The target is 2,4-dienoyl-CoA reductase from Actinomycetes.

Target sequence: MSALFEPYTLRSLTIPNRVWMAPMCQYSADETGPDVGVPNDWHFSHLAARATGGTGLILVEATAVSPEGRISPADLGIWNDTQVEAFRRITRFLASQGTIAGVQLAHAN

Starting minibinder: QPIRDAIRRAARILPKRVIVFVQVRDPDGTTRLVPVGERDDDDDDDGVFIIIVNIKSDNPDDVDADLN

Predicted starting complex, target first:
């Protein structure tokens, strides 16, 4: 039996398999304007495809805690509520597929 | 403060159970996740959200994630 399809327990959390997606920068967010750093349809499509494929855990790419902490100007951010709401659309879908979602917070300075 | 604000904001992404870890890199190059906070929600167990903090900070209060 392949260990990849066995559940994994992390503290009190059981992740349904060991086929996981590591955070991978996509460099696809708006660099300026009202939607700067906001997850968009590219990020949704990219993450949703893995969830529908049965991935047990998905970690969203390094997401900056402030605009000046971005690695690139096209990084995702988590410094305003517009970004939170866009993330919620994504996490809601991932949960609907049985995928556990997470995010890596980063500050590049 | 910005790190703590971001953790709290990220905890609202999925308003269910949240587990927060700090990513620690050991001298041999391996990494491990150290749990530093958790929010438990008994109302509706639709899932859990994982927050991994990969940020160097000189202030341990910046990564204190007591969300309960």
């Amino acid at each position: 039996m392949s260990a990849l399809f066995e559940p994994y327990t992390l503290r009190s959390l059981t992740i349904p398999n060991r086929v996981w997606m590591a955070p991978m920068c996509q460099y696809s967010a708006d660099e300026t304007g009202p939607d700067v750093g906001v997850p968009n349809d590219w990020h949704f499509s990219h993450l949703a495809a893995r969830a529908t494929g049965g991935t047990g855990l998905i970690l969203v790419e390094a997401t900056a805690v402030s605009p000046e902490g971005r690695i690139s100007p096209a990084d995702l951010g988590i410094w305003n509520d517009t970004q939170v709401e866009a993330f919620r659309r994504i996490t809601r879908f991932l949960a609907s597929q049985g995928t556990i979602a997470g995010v890596q917070l980063a500050h590049a300075n | 403060q910005p790190i703590r604000d971001a953790i709290r904001r990220a905890a609202r992404i999925l308003p269910k159970r949240v587990i927060v870890f700090v990513q620690v890199r050991d001298p041999d190059g391996t990494t491990r996740l150290v749990p530093v906070g958790e929010r438990d929600d008994d109302d509706d167990d639709d899932g859990v959200f994982i927050i991994i903090v990969n940020i160097k900070s000189d202030n341990p209060d910046d990564v204190d994630a007591d969300l309960n």

All structures and outcomes here are computed rather than measured, with each mutation's effect inferred from a predicted interface.

## Step 1: F49L

Given F49L, the variant is expected to fall short of the starting design, our first reference, in binding the target. From the binder's third strand, F49 lies against target T91, A101, G102 and V103. Leucine keeps A101 and G102 but loses the others, and a new contact between binder R12 and target V84 does not compensate. This surface probably needs the ring's breadth as well as its hydrophobicity.

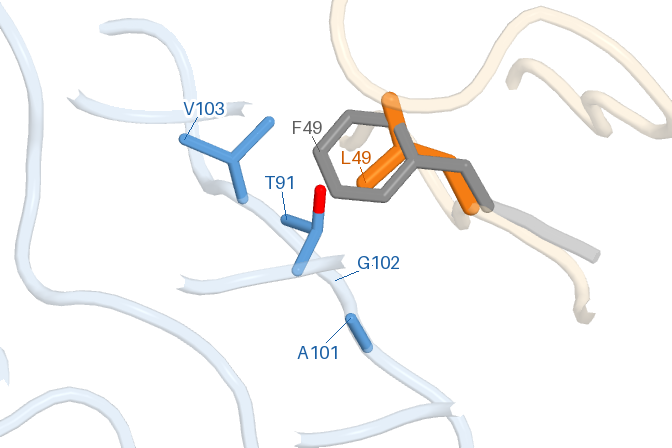
Binder F49L beside target T91, A101, G102 and V103, with the old side chain gray, the new one orange and target residues blue. These views use one predicted model apiece and draw its polar contacts as dashes; the description keeps to bonds found in a majority of the models.

## Step 2: I7M/P35E/I50M

Following I7M/P35E/I50M, predicted binding is sharply reduced, and the binder cannot be placed reliably. In the reference, helix residue I7 grazes target L105, and P35, in the second strand, rests against target R11. Binder I50 contacts target L13 and I100 while its backbone hydrogen-bonds to A101 and V103. Methionine may support this strand pairing less well than β-branched isoleucine, though any of the mutations could be responsible.

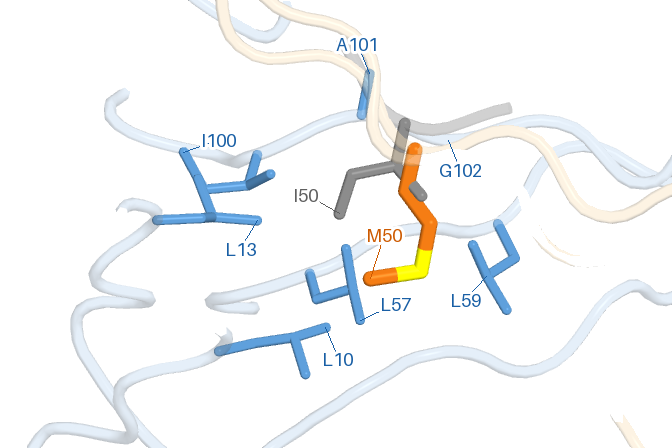
Binder I50M among target L13, L59, I100, A101 and G102.

## Step 3: R9K/A10S/I52T

In this model, R9K/A10S/I52T appears to leave the binder much worse at binding, again without a dependable placement. The reference's R9 stretches from the first helix across target I78, W79, N80 and V84 and forms a salt bridge with D81. Lysine keeps the charge but lacks the broad guanidinium group. The other mutations put hydroxyls in greasy surroundings: binder A10 lies near target I78 and L105, and third-strand I52 touches target L59. Each is a plausible cost.

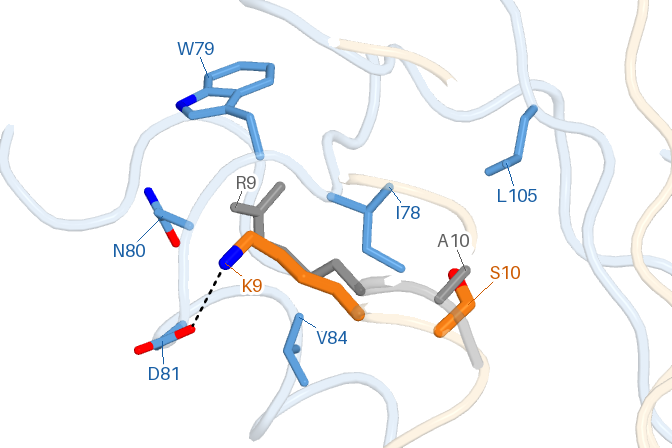
Binder R9K and A10S near target I78, W79, N80, D81, V84 and L105.

## Step 4: L14Q/V48P/N54Q

For L14Q/V48P/N54Q, the predicted result is a gain in binding over the reference. At the end of the third strand, N54 merely touches target Q104. The longer glutamine hydrogen-bonds to it and keeps the backbone bond to target L105.

In the binder's loops, position 14 skims target T91 before and after, while P48 retains valine's contact with target L13 but loses I100. Elsewhere, binder I13 engages target R88, and binder I55 lets go of target A106 and H107. The gain cannot be assigned to one mutation, and all three carry forward in the new reference.

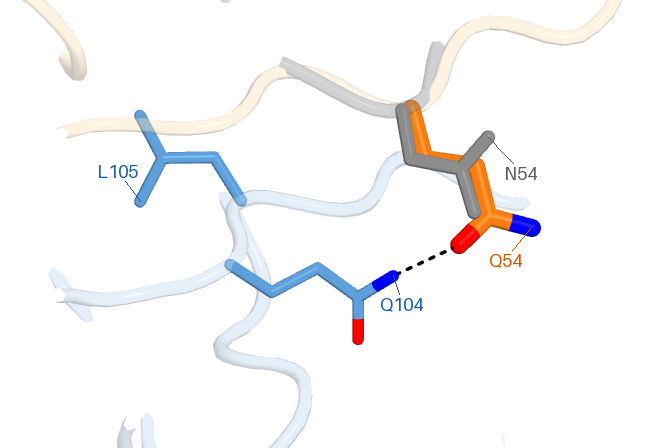
Binder N54Q beside target Q104 and L105.

## Step 5: R9H/A10V/I50L

Given R9H/A10V/I50L, predicted binding drops steeply. Binder H9 preserves most of arginine's contacts, including a hydrogen bond to the backbone of target I78, but loses N80. Binder V10 presses more closely on target L105. Binder L50 still meets target L13 and I100, yet its backbone bond to V103 disappears. Weaker strand pairing may contribute, a reminder that swapping even similar side chains can accompany backbone changes.

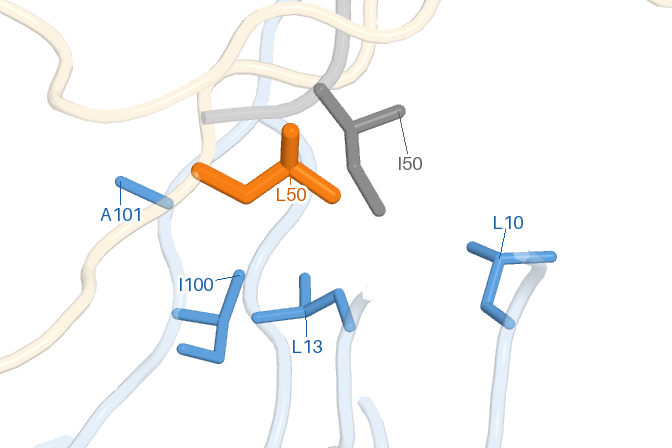
Binder I50L near target L10, L13, I100 and A101, with the reference binder laid onto the variant's pose.

## Step 6: R17M/F49L/V53W

The R17M/F49L/V53W variant looks like a far worse binder than the reference in the prediction, and it docks differently. First-strand R17 hydrogen-bonds to target S12, whereas M17 ends up against target G102 and V103. Binder L49 leaves the phenylalanine's site for target L13, and position 53 trades a light touch on target L105 for one on L59. F49L is already unfavorable alone, and the bulky tryptophan may further disturb the strand's fit.

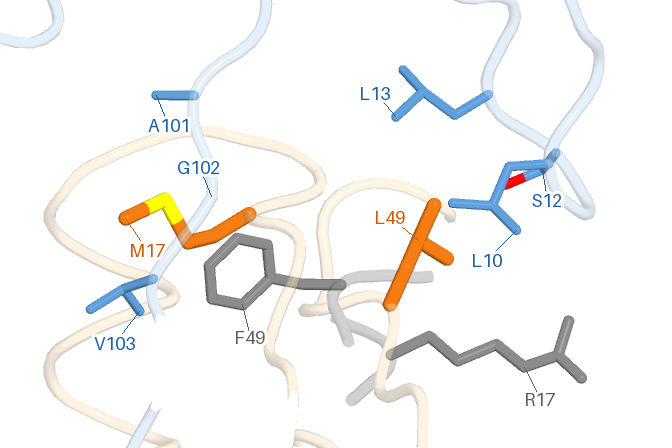
Binder F49L and R17M near target S12, L13, G102 and V103, with the reference binder laid onto the variant's pose.

## Step 7: I3Y/I13Y/R17L

With I3Y/I13Y/R17L, the variant is expected to fall well short of the reference in binding. Near the start of the helix, I3 only brushes target V65 and H107. Tyrosine contacts both, adds L105 and A106, and hydrogen-bonds to the H107 backbone.

At the helix's other end, however, Y13 abandons isoleucine's site on target F87, R88 and T91 for D81 and V84. Binder L17 cannot make arginine's hydrogen bonds to target S12, and binder R12 loses its backbone bond to target R88. New contacts evidently need not repay the loss of established ones.

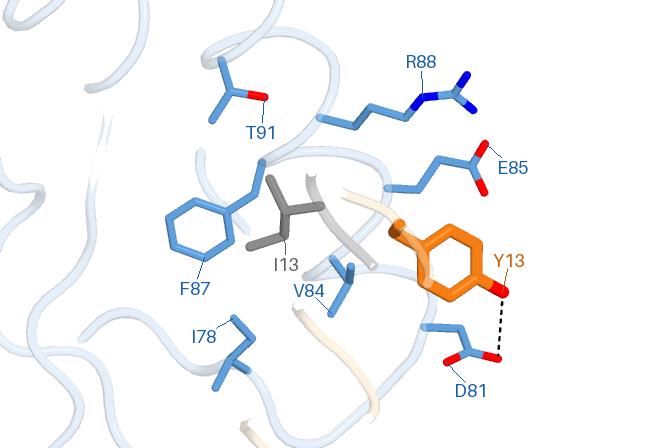
Binder I13Y among target D81, V84, F87, R88 and T91.

## Step 8: A6Q/I13V/K56R

Following A6Q/I13V/K56R, computed binding is reduced. Binder V13 keeps isoleucine's contacts and adds target V84. In the loop after the third strand, R56 stays loosely near target N109 but loses lysine's brush with A108. Helix residue Q6 touches target V65 as alanine does, while nearby binder R9 loses its hold on target I78. The larger residue at 6 may nudge the helix, although this step does not isolate it.

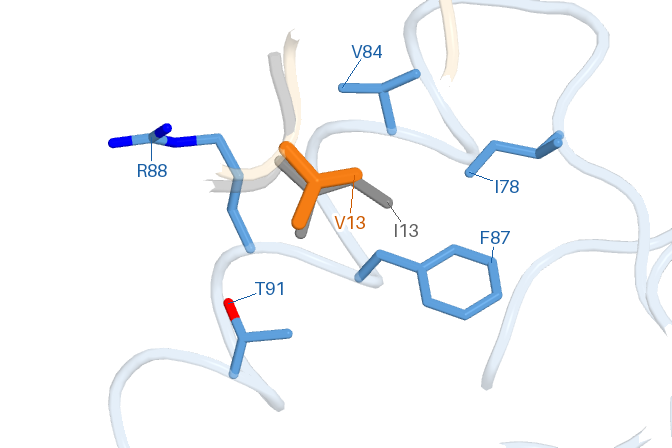
Binder I13V beside target V84, F87, R88 and T91.

## Step 9: I3R/P35W/Q54V

In this model, I3R/P35W/Q54V appears to leave the binder worse at binding. Binder R3 remains peripheral, near target V65. Binder W35 meets target R11 as proline does, but the salt bridge from binder E38 to R11 is gone. Binder V54 loses both the side-chain hydrogen bond to target Q104 and the backbone bond to L105, suggesting that the end of the paired strand loosens.

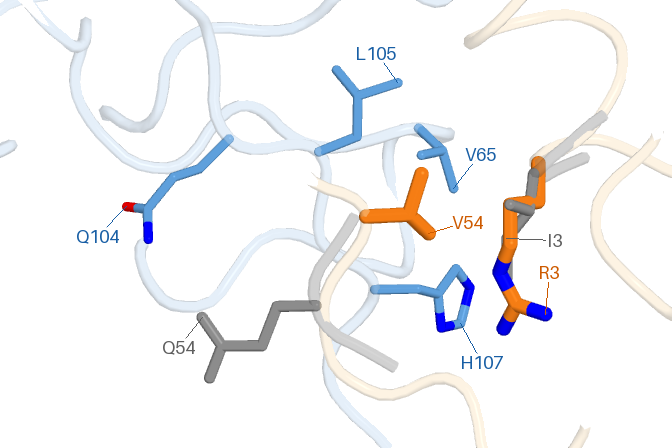
Binder Q54V and I3R near target V65, Q104, L105 and H107.

## Step 10: A6R

For A6R, the predicted result is a loss of binding relative to the reference. Arginine contacts target V65, just as alanine does. Meanwhile, binder R9 loses its hydrogen bond to the target I78 backbone and its contact with N80, and binder Q54 touches target Q104 without hydrogen-bonding. A long, charged side chain seems to fit poorly beside this hydrophobic spot, unsettling other contacts.

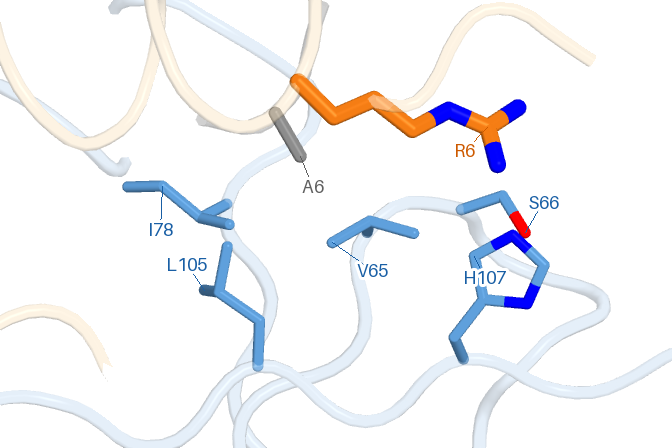
Binder A6R near target V65, I78, L105 and H107.

## Step 11: R17K/Q54K/K56E

Given R17K/Q54K/K56E, predicted binding stays about level, and the reference is retained. Binder K17 gives up the hydrogen bonds to target S12, and binder E56 no longer skirts target A108 and N109. Binder K54 lies against target Q104 without hydrogen-bonding to it, but keeps the backbone bond to L105. Unless opposing effects cancel, these side-chain hydrogen bonds are dispensable. The comparison with valine suggests that the backbone bond matters more at 54.

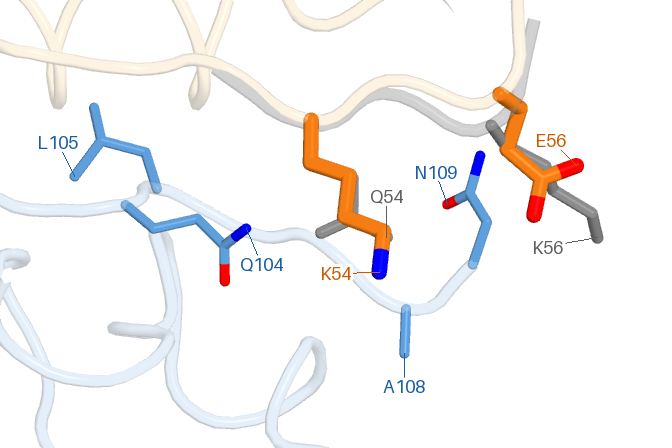
Binder Q54K and K56E near target Q104, L105, A108 and N109.

## Step 12: A6M

The A6M variant looks like a worse binder than the reference in the prediction. Methionine touches target V65 as alanine does, and the contacts alone do not explain the decline. Since polar, charged and hydrophobic replacements all appear in weaker designs, size is the likeliest shared problem at binder position 6.

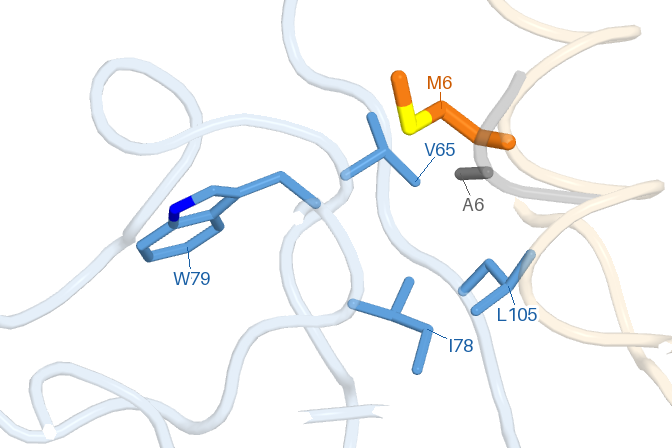
Binder A6M near target V65, I78, W79 and L105.

## Step 13: A10Y/F49M/I50V

Given A10Y/F49M/I50V, the variant is expected to bind far less well than the reference, and no trustworthy arrangement emerges. Binder A10 sits close to target I78, V103 and L105, where tyrosine may not fit. Meanwhile, F49M removes the ring beside target T91 and V103, and I50V shortens the side chain facing target L13 and I100. The helix and strand may both suffer, but their contributions cannot be separated.

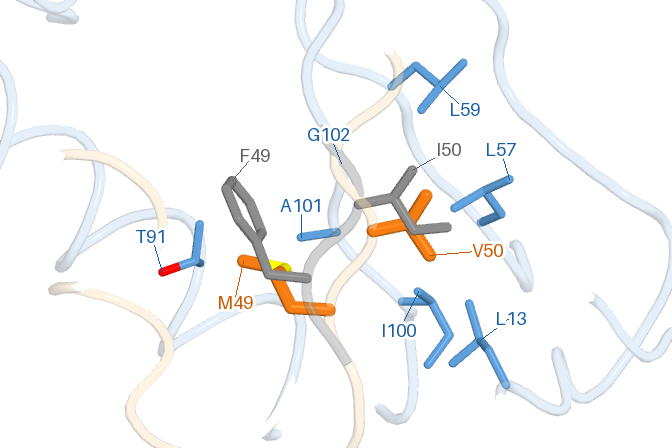
Binder I50V and F49M among target L13, T91, I100, A101 and G102.

## Step 14: I3V

Following I3V, predicted binding is essentially unaltered, so the reference stands. Valine keeps a glancing contact with target V65 and loses the one with H107. Binder I13 also loses its backbone bond to target R88, at no apparent cost. Position 3 seems to contribute little from the rim of the interface.

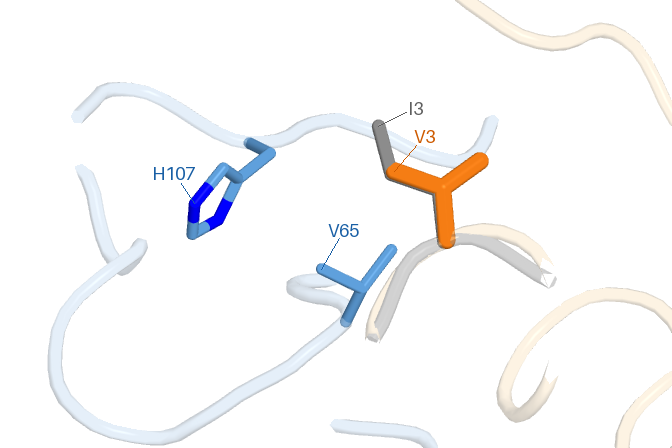
Binder I3V beside target V65 and H107.

## Step 15: A10Y/R17I/F49V

In this model, A10Y/R17I/F49V appears to leave the binder much worse at binding, with its position on the target uncertain. Binder I17 has no polar group for target S12, though step 11 suggests those bonds can be spared. As in step 13, a large residue at binder position 10 accompanies removal of the F49 ring. Crowding near target L105 and poorer coverage of T91 and V103 are both plausible causes.

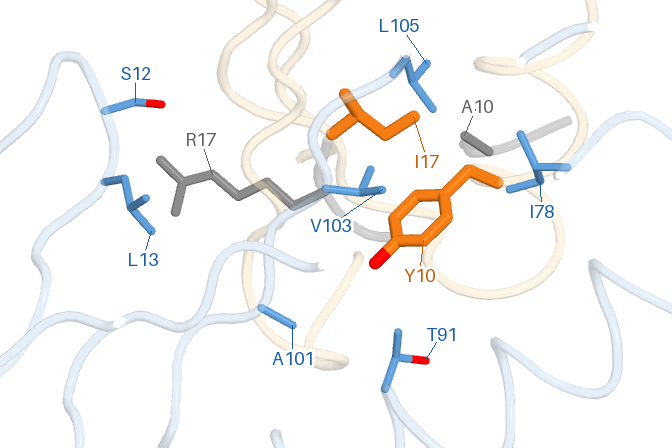
Binder A10Y and R17I near target S12, I78, T91, V103 and L105.

## Step 16: G47L

For G47L, the predicted result is a gain in binding over the reference. Glycine, in the loop leading into the third strand, makes no lasting contact with the target. Leucine reaches target A95 and G98, probably extending the buried hydrophobic surface beside the strand. The gain comes even though binder E38 loses its salt bridge with target R11 and its hydrogen bond to S12. G47L is kept.

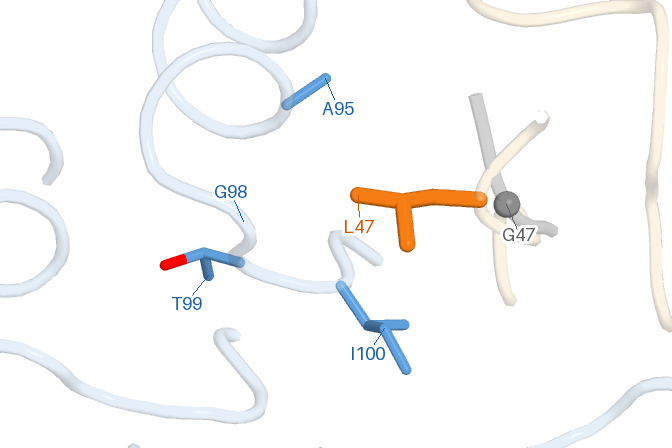
Binder G47L beside target A95, G98, T99 and I100.

## What the predictions favor

The best design carries L14Q/G47L/V48P/N54Q. It has a confidently modelled interface and is predicted to bind far better than the start.

Final sequence: QPIRDAIRRAARIQPKRVIVFVQVRDPDGTTRLVPVGERDDDDDDDLPFIIIVQIKSDNPDDVDADLN

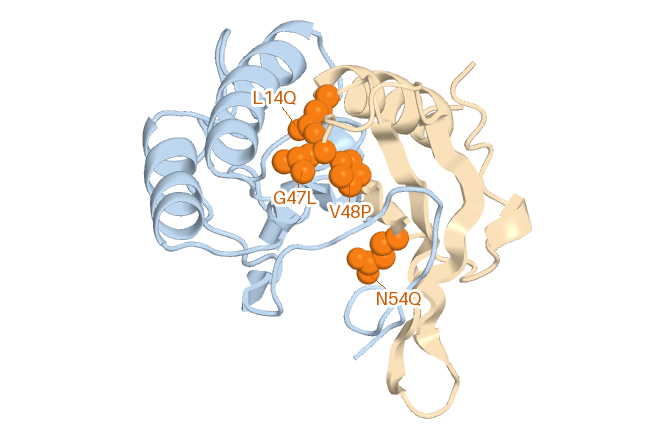
The whole final complex, with the target pale blue, the binder pale orange and side chains that differ from the start as orange spheres.

The predictions favor a binder strand whose backbone pairs with target A101, V103 and L105 through positions 50, 52 and 54. Along it, they favor aromatic F49 and hydrophobic I50 and I52, although those isoleucines are only changed alongside other mutations. A long side chain such as glutamine or lysine suits 54, and leucine at 47 adds useful contact with target A95 and G98.

On the binder's helix, the preferred pattern is alanine at 6 and probably at 10, arginine at 9 across target I78 to V84, and an aliphatic residue at 13 against target F87, R88 and T91. Binder positions 3, 17 and 56 accept some substitutions, and the polar contacts to target R11 and S12 appear expendable. The changes to avoid are enlarging the helix's small target-facing residues, removing the F49 ring, and disturbing the strand's backbone hydrogen bonds.